# Mutating a minibinder against orotate phosphoribosyltransferase

The target is a bacterial orotate phosphoribosyltransferase.

Target sequence: MTPAEVEQLLEHTGAVRRGHFQLSSGLHSPVYVQCALLLEHPVHTARVADALAQLFKETSVDVVAAPALGGIVLGYELARQLGARSVFVERDAQGKLALRRFSLNHGERVLVAEDVLTTGGSTQDTIAVMRQAGGSVIGVAAILDRSGGGVKLDLPLRVLLSQKLETYDPKDCPLCRAGQPVEKPGSRPPQGKR

Starting binder sequence: MTKEELFEAYMALAISRSFVSAAYEDEYREEYEKAVERHGDDDEAVIRSFAGGVVDLNVSSPDEDELLDAILEQVLELAAQ

Predicted complex (target, then binder):
Amino acid sequence: MTPAEVEQLLEHTGAVRRGHFQLSSGLHSPVYVQCALLLEHPVHTARVADALAQLFKETSVDVVAAPALGGIVLGYELARQLGARSVFVERDAQGKLALRRFSLNHGERVLVAEDVLTTGGSTQDTIAVMRQAGGSVIGVAAILDRSGGGVKLDLPLRVLLSQKLETYDPKDCPLCRAGQPVEKPGSRPPQGKR
Amino acid sequence: MTKEELFEAYMALAISRSFVSAAYEDEYREEYEKAVERHGDDDEAVIRSFAGGVVDLNVSSPDEDELLDAILEQVLELAAQ
């Protein structure tokens, strides 16, 4: 898949929306991202996973590891296409990412899968967890890099699309000046009040 | 607590729970400084804006929103004591 085809698929599924959004920070953005809306379609998940698998076709992969929950679906399909195991890191009772229900043999080659890469914080912690379990982390695969290529890793990072997250101070927002109504996306249903 | 103390308390909890990597301290400091520029002397508004930025940068699911919101509320409860 070309970057243009990836972008078109993300927009078609609504995983990437263009508009005028208020983020959790209070900043404004012309773009909102929810890759779950792409990944809810197994056919589209298979297409993006195939594209990622091609970027690692010359690399032997024993395990694909993903952070729960956002990365699990992609990680599973990518592992299926690579002939690897699929595992995930999840939070323990202390809230820390951990490999709670899986183990590795020492030296197993691990590919980390992410749906969206922003600062790489969850990616760095997933790498650390997999290394602590005895794995050899060989790289990171992601559908969308929102840093615009700003994430620095000591391993190969391969992405299908790279776009910098644009944000504006509400006091100096061109979308506000254009009179576009702002919306607040991604509000979850209440599960206990904040 | 001052806005700096609130920021440091938030970061310590976020790091201990793997929402934030210490390797990216400069990026999180930058987001905090942007929140300070927007909100000035309103310390609670600064920390709420900063915490929202951490959500914007890290969260892909509603469950992670809730966990990060719990960190913010813990910090604000400490500040009220």
């Amino acid at each position: 898949m070309t970057p243009a085809e990836v972008e078109q698929l993300l927009e078609h599924t609504g995983a990437v929306r263009r508009g005028h959004f208020q983020l959790s920070s209070g900043l404004h953005s012309p773009v909102y991202v929810q890759c779950a809306l792409l990944l809810e379609h197994p056919v589209h998940t298979a297409r993006v996973a195939d594209a990622l698998a091609q970027l690692f076709k010359e690399t032997s992969v024993d395990v694909v590891a993903a952070p729960a929950l956002g990365g699990i679906v992609l990680g599973y399909e990518l592992a299926r296409q690579l002939g690897a195991r699929s595992v995930f890191v999840e939070r323990d009772a202390q809230g820390k990412l951990a490999l709670r229900r899986f183990s590795l043999n020492h030296g197993e080659r691990v590919l980390v899968a992410e749906d969206v890469l922003t600062t790489g914080g969850s990616t760095q912690d997933t790498i650390a967890v997999m290394r602590q379990a005895g794995g050899s982390v060989i790289g990171v695969a992601a559908i969308l890099d929102r840093s615009g290529g700003g994430v620095k890793l000591d391993l190969p990072l391969r992405v299908l699309l790279s776009q910098k997250l644009e944000t504006y101070d509400p006091k100096d927002c061109p979308l506000c000046r254009a009179g576009q109504p702002v919306e607040k996306p991604g509000s979850r249903p209440p599960q206990g009040k904040r | 607590m001052t806005k700096e103390e609130l920021f440091e308390a938030y970061m310590a909890l976020a790091i201990s729970r793997s929402f934030v990597s210490a390797a990216y301290e400069d990026e999180y400091r930058e987001e905090y400084e942007k929140a300070v520029e927007r909100h000035g002397d309103d310390d609670e508004a600064v920390i709420r804006s900063f915490a929202g930025g951490v959500v914007d940068l890290n969260v892909s699911s509603p469950d992670e929103d809730e966990l990060l919101d719990a960190i913010l509320e813990q910090v604000l409860e400490l500040a009220a004591q």

All structures and outcomes here are computed predictions, not laboratory measurements.

1. The starting binder serves as the parent sequence for p.Glu66Gln. Glu66, in the binder's fourth helix, forms a salt bridge with target Arg188, and glutamine keeps its shape while removing its charge. The variant ranks about level with the parent sequence and is not kept. Gln66 has no lasting contact with the target, which suggests that this salt bridge contributes little.

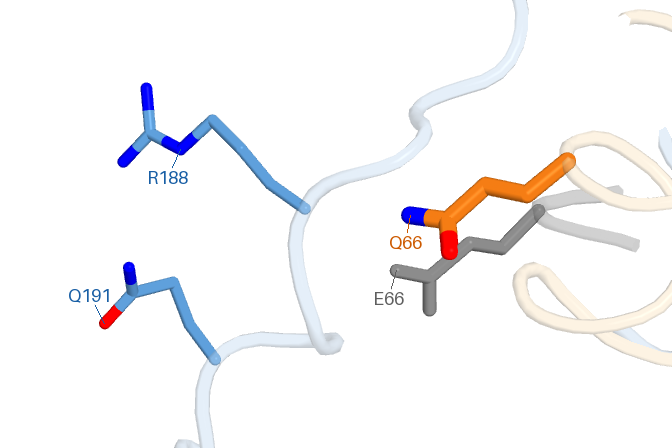
The p.Glu66Gln site with target Arg188 and Gln191, showing the old side chain in gray, the new one in orange and target residues in blue. Here and below, any dashes link polar atoms that lie close in one sampled model; some don't hold up in repeat predictions, and the text doesn't count them.

2. The mutation p.Gly52Ser adds a small polar side chain in the third helix, where Gly52 just grazes target Ser24 and Ser25. The predicted effect is negative, and glycine stays. The variant cannot be placed reliably on the target, so its contacts offer no explanation. One possibility is that the helix passes too close to this target loop to leave room for a side chain.

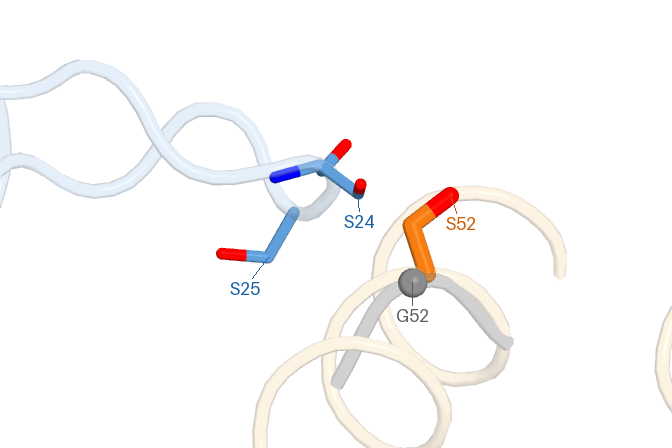
The p.Gly52Ser site beside target Ser24 and Ser25.

3. In the loop after the binder's first helix, p.Ser18Gly removes a side chain that rests against target Leu97 and Asp125. The modelled interaction is essentially unchanged, and the parent sequence keeps serine. Gly18 makes only glancing contact with target Arg91, Gly95, Lys96 and Asp125. In this background, the packing of the serine side chain appears dispensable.

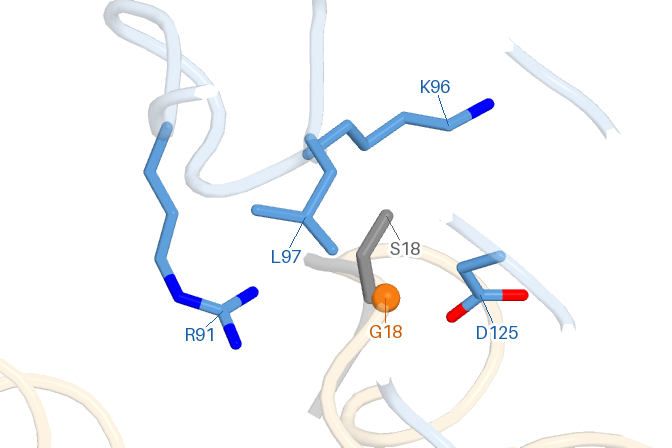
The p.Ser18Gly site among target Arg91, Lys96, Leu97 and Asp125.

4. The variant p.Asp69Glu lengthens an acidic side chain in the fourth helix that has no persistent contact with the target. It scores about the same as the parent sequence and is set aside. Glu69 finds no steady partner either, as might be expected of a conservative change outside the contact surface.

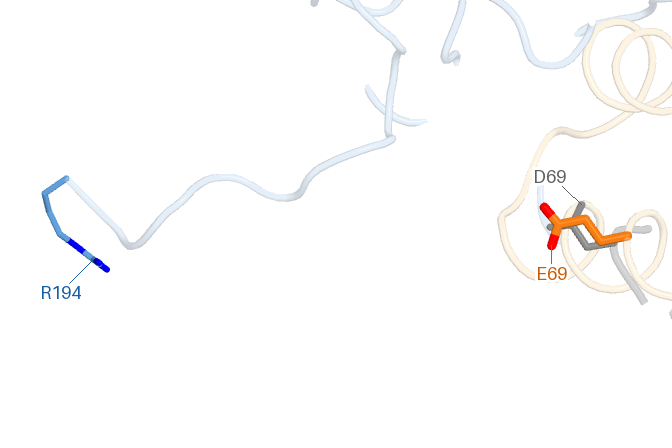
The p.Asp69Glu site, shown with target Arg194.

5. Also in the fourth helix, p.Leu67Gln puts a polar amide in place of a hydrophobic side chain that only brushes target Arg91. The modelled interaction gets much stronger, and this variant becomes the parent sequence. Gln67 itself makes only light contact with target Arg91 and Gly95, too little to explain the gain. Elsewhere, however, binder Ser18 acquires a backbone-to-backbone hydrogen bond with target Gly121, and binder Tyr28 bonds to the backbone of target Thr119. Glutamine may suit the polar surroundings of the arginine better and let the binder settle more favorably.

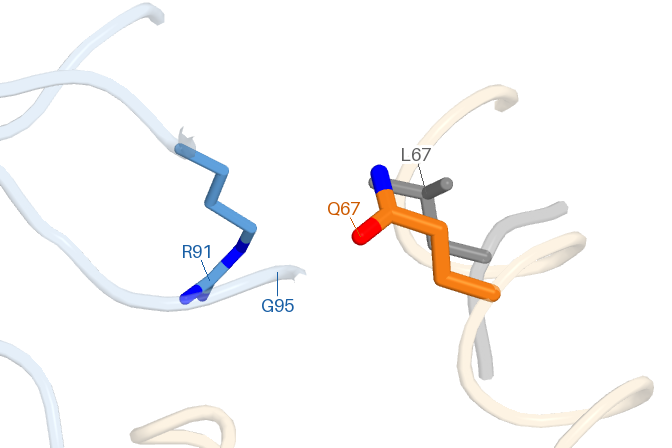
The p.Leu67Gln site near target Arg91 and Gly95.

6. The mutation p.Tyr24Leu alters a binder loop residue that lies against target Thr119, Val151 and Lys152 and hydrogen bonds to the backbone of that lysine. The variant ranks worse than the parent sequence and is dropped. Of those partners, Leu24 retains only Thr119. Binder Ser18 also gives up its hydrogen bonds to target Gly121, Ser122 and Asp125, gaining contacts with target Arg91 and Lys96. The long aromatic side chain and its hydroxyl probably help position the whole loop.

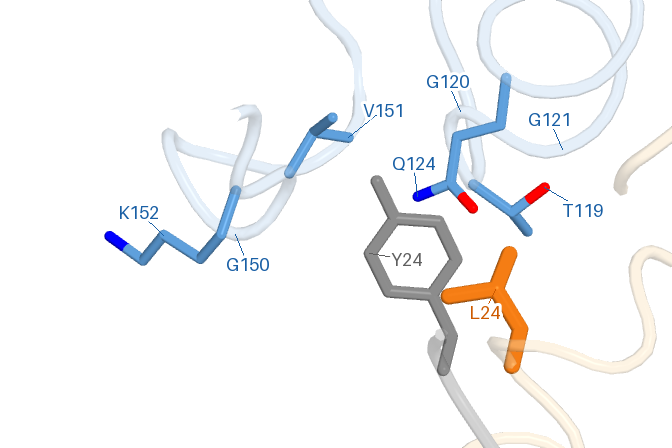
The p.Tyr24Leu site with target residues including Thr119, Val151 and Lys152.

7. With p.Glu64Ser, a short neutral side chain replaces a fourth-helix glutamate that forms a salt bridge with target Arg91. The predicted effect is strongly negative, so glutamate is retained. Ser64 hardly reaches the arginine, and the hydrogen bonds from binder Ser18 to target Gly121 and from binder Tyr28 to target Thr119 disappear. Unlike the salt bridge at binder position 66, this charge pair seems to support the arrangement of the wider interface.

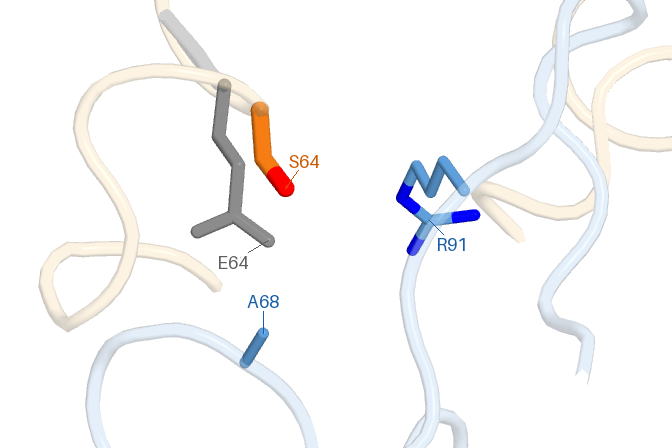
The p.Glu64Ser site with target Ala68 and Arg91.

8. The variant p.Tyr24Ala trims to a methyl group the binder tyrosine that spans target Thr119, Val151 and Lys152. It scores below the parent sequence and is discarded. Ala24 keeps only a faint contact with target Thr119, while binder Ser18 and Tyr28 lose their bonds to target Gly121 and Thr119, respectively. Since neither leucine nor alanine stands in for tyrosine, the position likely needs its reach, its hydrogen bonding, or both.

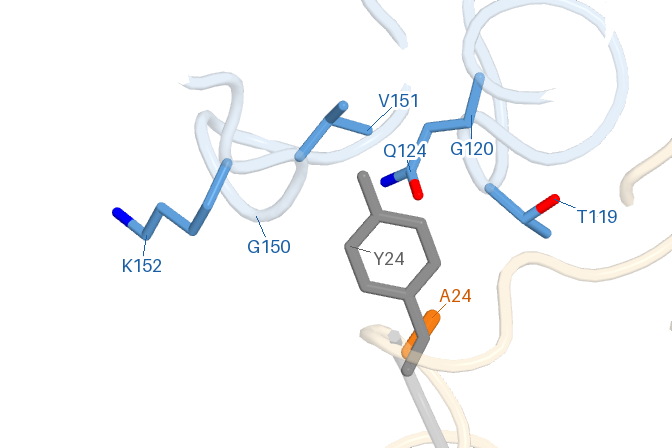
The p.Tyr24Ala site and the surrounding target residues, among them Thr119, Val151 and Lys152.

9. The mutation p.Ser18Asp brings a negative charge into the binder loop. In the parent sequence, Ser18 sits against target Leu97, packs and hydrogen bonds with target Asp125, and pairs its backbone with those of target Gly121 and Ser122. The modelled interaction gets weaker, and serine stays. Asp18 gains a salt bridge with target Lys96 and a bond to the Leu97 backbone, but it loses the backbone pairing and lies near the like charge of Asp125. The larger side chain probably displaces the loop, and repulsion may add to the cost.

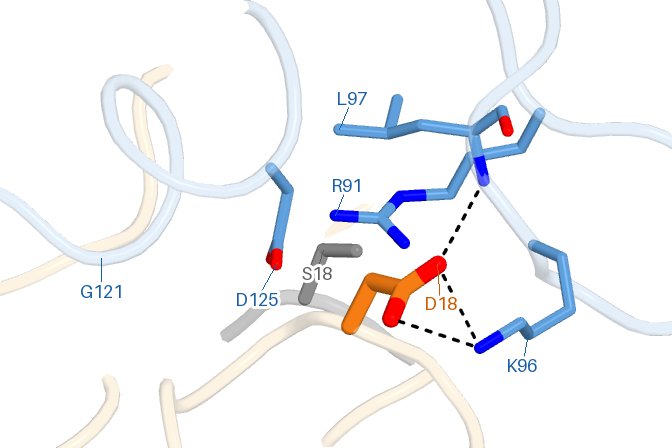
The p.Ser18Asp site with target Arg91, Lys96, Leu97, Gly121 and Asp125.

10. In the third helix, p.Asp56Leu exchanges a carboxylate for a hydrophobic group of similar shape. Asp56 nestles against target Leu23 and Ser24 and hydrogen bonds to both the backbones and side chains of target Ser24 and Ser25. This variant ranks far worse and is not carried forward. Leu56 touches target Leu23 and Thr167 and bonds through its backbone to target Arg146, but the bonds to the serines are gone. Binder Ser49 and Val55 lose their hold on the same loop, suggesting that the aspartate anchors this whole patch.

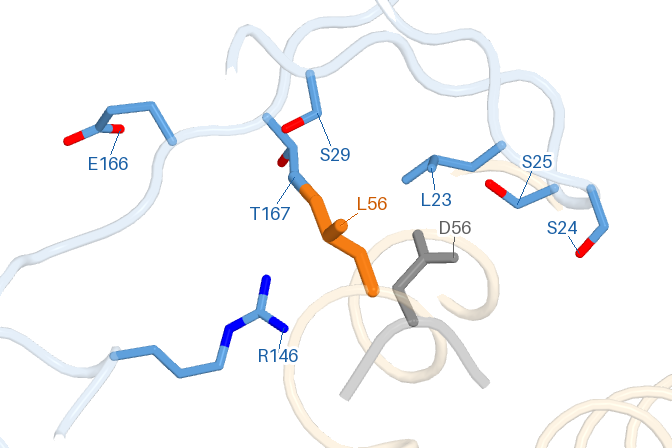
The p.Asp56Leu site with target residues including Leu23, Ser24, Ser25, Arg146 and Thr167.

11. The mutation p.Tyr28Val shortens a second-helix residue that hydrogen bonds to the backbone of target Thr119. The predicted effect is roughly neutral, leaving the parent sequence as it is. Val28 makes no stable contact with the target, while new hydrogen bonds join binder Lys34 to target Thr167 and binder Arg38 to the backbone of target Ser25. Either the tyrosine's bond matters little or these new contacts make up for it.

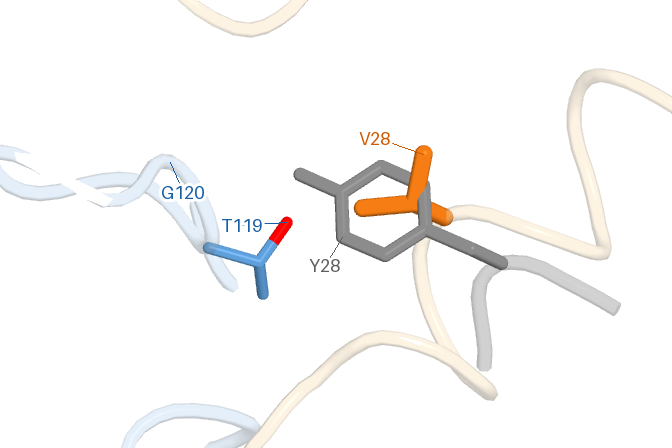
The p.Tyr28Val site beside target Thr119 and Gly120.

12. In the first helix, p.Ser16Asp places a carboxylate where serine only skims target Lys96. The variant scores above the parent sequence and replaces it, so Asp16 joins Gln67. The aspartate forms a salt bridge with that lysine, while the backbone of binder Ser18 trades its bond with target Gly121 for one with target Arg91. The gain plausibly comes from giving a nearby positive charge a complementary partner.

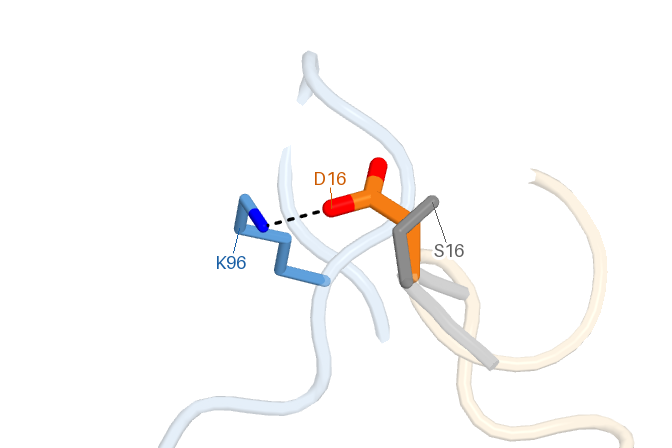
The p.Ser16Asp site next to target Lys96.

13. The variant p.Asp65Glu adds a methylene group to a fourth-helix residue with no regular partner on the target. The predicted effect is positive, and the mutation enters the parent sequence. Glu65 merely grazes target Ser24, so its own contacts do not account for the result. Elsewhere, binder Ser18 regains its backbone bond with target Gly121, and binder Ser21 forms one with target Thr119. Other loop contacts lapse, including the bond between binder Ser18 and target Arg91. The benefit may come indirectly from this reseating of the loop.

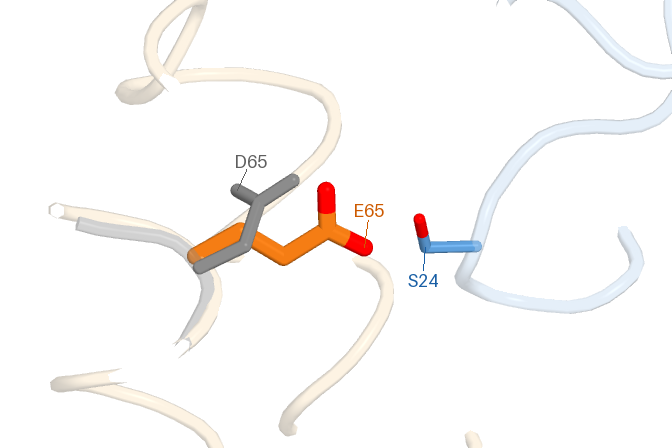
The p.Asp65Glu site with target Ser24.

14. The mutation p.Ser18Asp is now made in a parent sequence carrying Asp16, Glu65 and Gln67. Here Ser18 fits against target Leu97, Gly121 and Asp125, with backbone bonds to Gly121 and Ser122 and a side-chain bond to Asp125. The modelled interaction gets much weaker, and the variant is rejected. Asp18 again loses the backbone pairing, approaches the like charge of target Asp125 and forms a salt bridge with target Lys96. Binder Asp16 loses its own bridge to that lysine, so competition between the aspartates may explain the heavier penalty in this background.

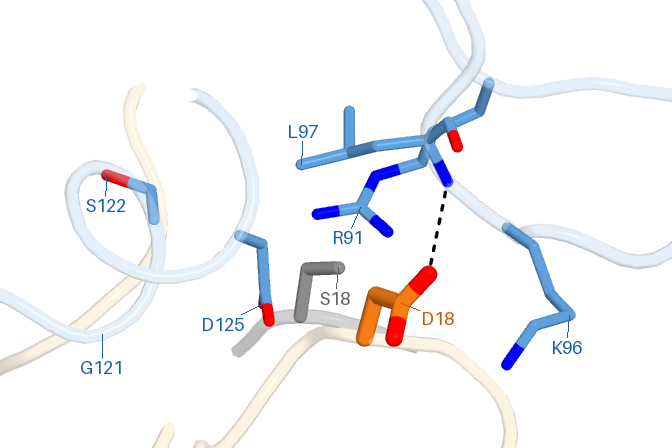
The p.Ser18Asp site among target Arg91, Lys96, Leu97, Gly121, Ser122 and Asp125.

15. With p.Phe19Trp, a larger aromatic group replaces a binder loop phenylalanine that leans on target Arg91. The variant ranks worse than the parent sequence, which keeps phenylalanine. Trp19 still lies against the arginine, but binder Glu64 loses its salt bridge to it. The bulkier ring probably disturbs that charge pair, a reading consistent with the cost of p.Glu64Ser.

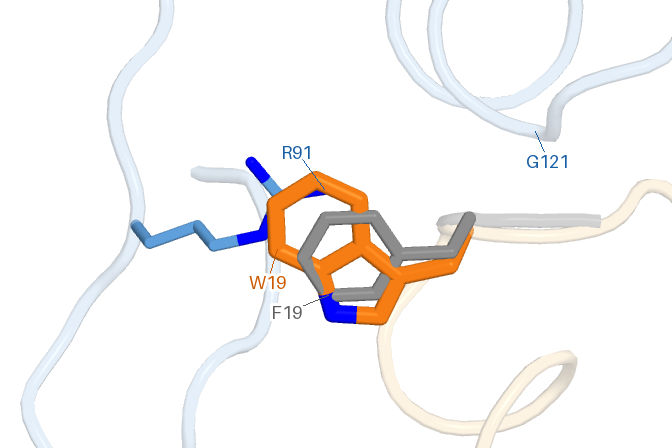
The p.Phe19Trp site with target Arg91 and Gly121.

16. The mutation p.Ser18Asn puts a neutral amide in place of the binder serine that contacts target Leu97 and hydrogen bonds with target Gly121, Ser122 and Asp125. It scores far below the parent sequence and is not adopted. Asn18 holds on only to Asp125, and binder Ser21 loses its backbone bond with target Thr119. Because asparagine is uncharged, repulsion cannot be the whole explanation at this position. Size fits the pattern better, since glycine is tolerated in the starting binder while both larger residues disrupt the backbone pairing in later backgrounds.

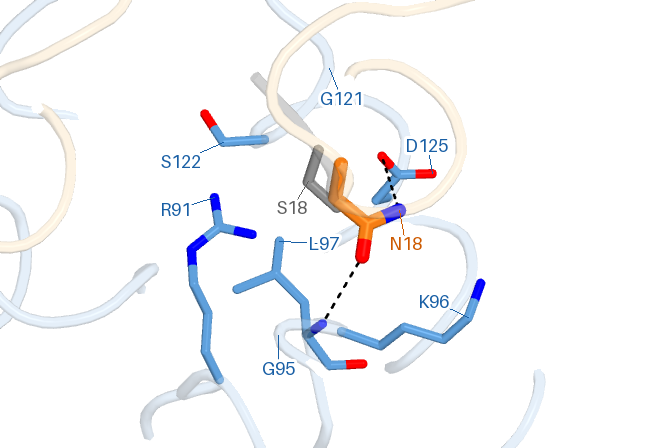
The p.Ser18Asn site with target residues including Leu97, Gly121, Ser122 and Asp125.

The best design overall is p.Ser16Asp/p.Asp65Glu/p.Leu67Gln. It ranks far better than the starting binder, and its interface is predicted with confidence.

Final binder sequence: MTKEELFEAYMALAIDRSFVSAAYEDEYREEYEKAVERHGDDDEAVIRSFAGGVVDLNVSSPDEEEQLDAILEQVLELAAQ

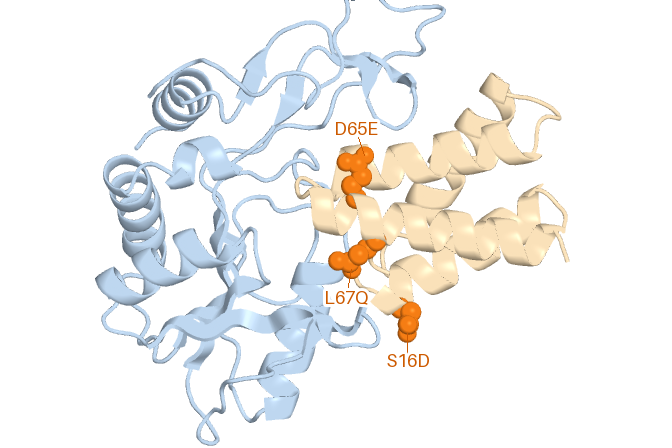
The whole final complex, with the target in pale blue, the binder in pale orange and the side chains that differ from the start as orange spheres.

Against this target, the predictions favor acidic side chains with well-placed partners. Binder Asp56 hydrogen bonds to the target's Ser24 and Ser25 loop, Glu64 pairs with target Arg91, and Asp16 pairs with target Lys96. They also favor a binder loop that lies backbone to backbone with the target stretch from Thr119 to Ser122. That arrangement appears to need a small residue such as serine at binder position 18 and the reach of tyrosine at 24, while phenylalanine at 19 covers target Arg91 without upsetting its salt bridge. At the margins of the interface, glutamine is preferred to leucine at binder position 67 and glutamate to aspartate at 65, although neither makes much direct contact.

The binder changes to avoid, according to the predictions, are aspartate or asparagine at 18, tryptophan at 19, smaller aliphatic residues at 24, serine in place of Gly52, and loss of the carboxylate at 56 or 64. Binder positions 28, 66 and 69 tolerate the mutations tried and appear to leave more freedom.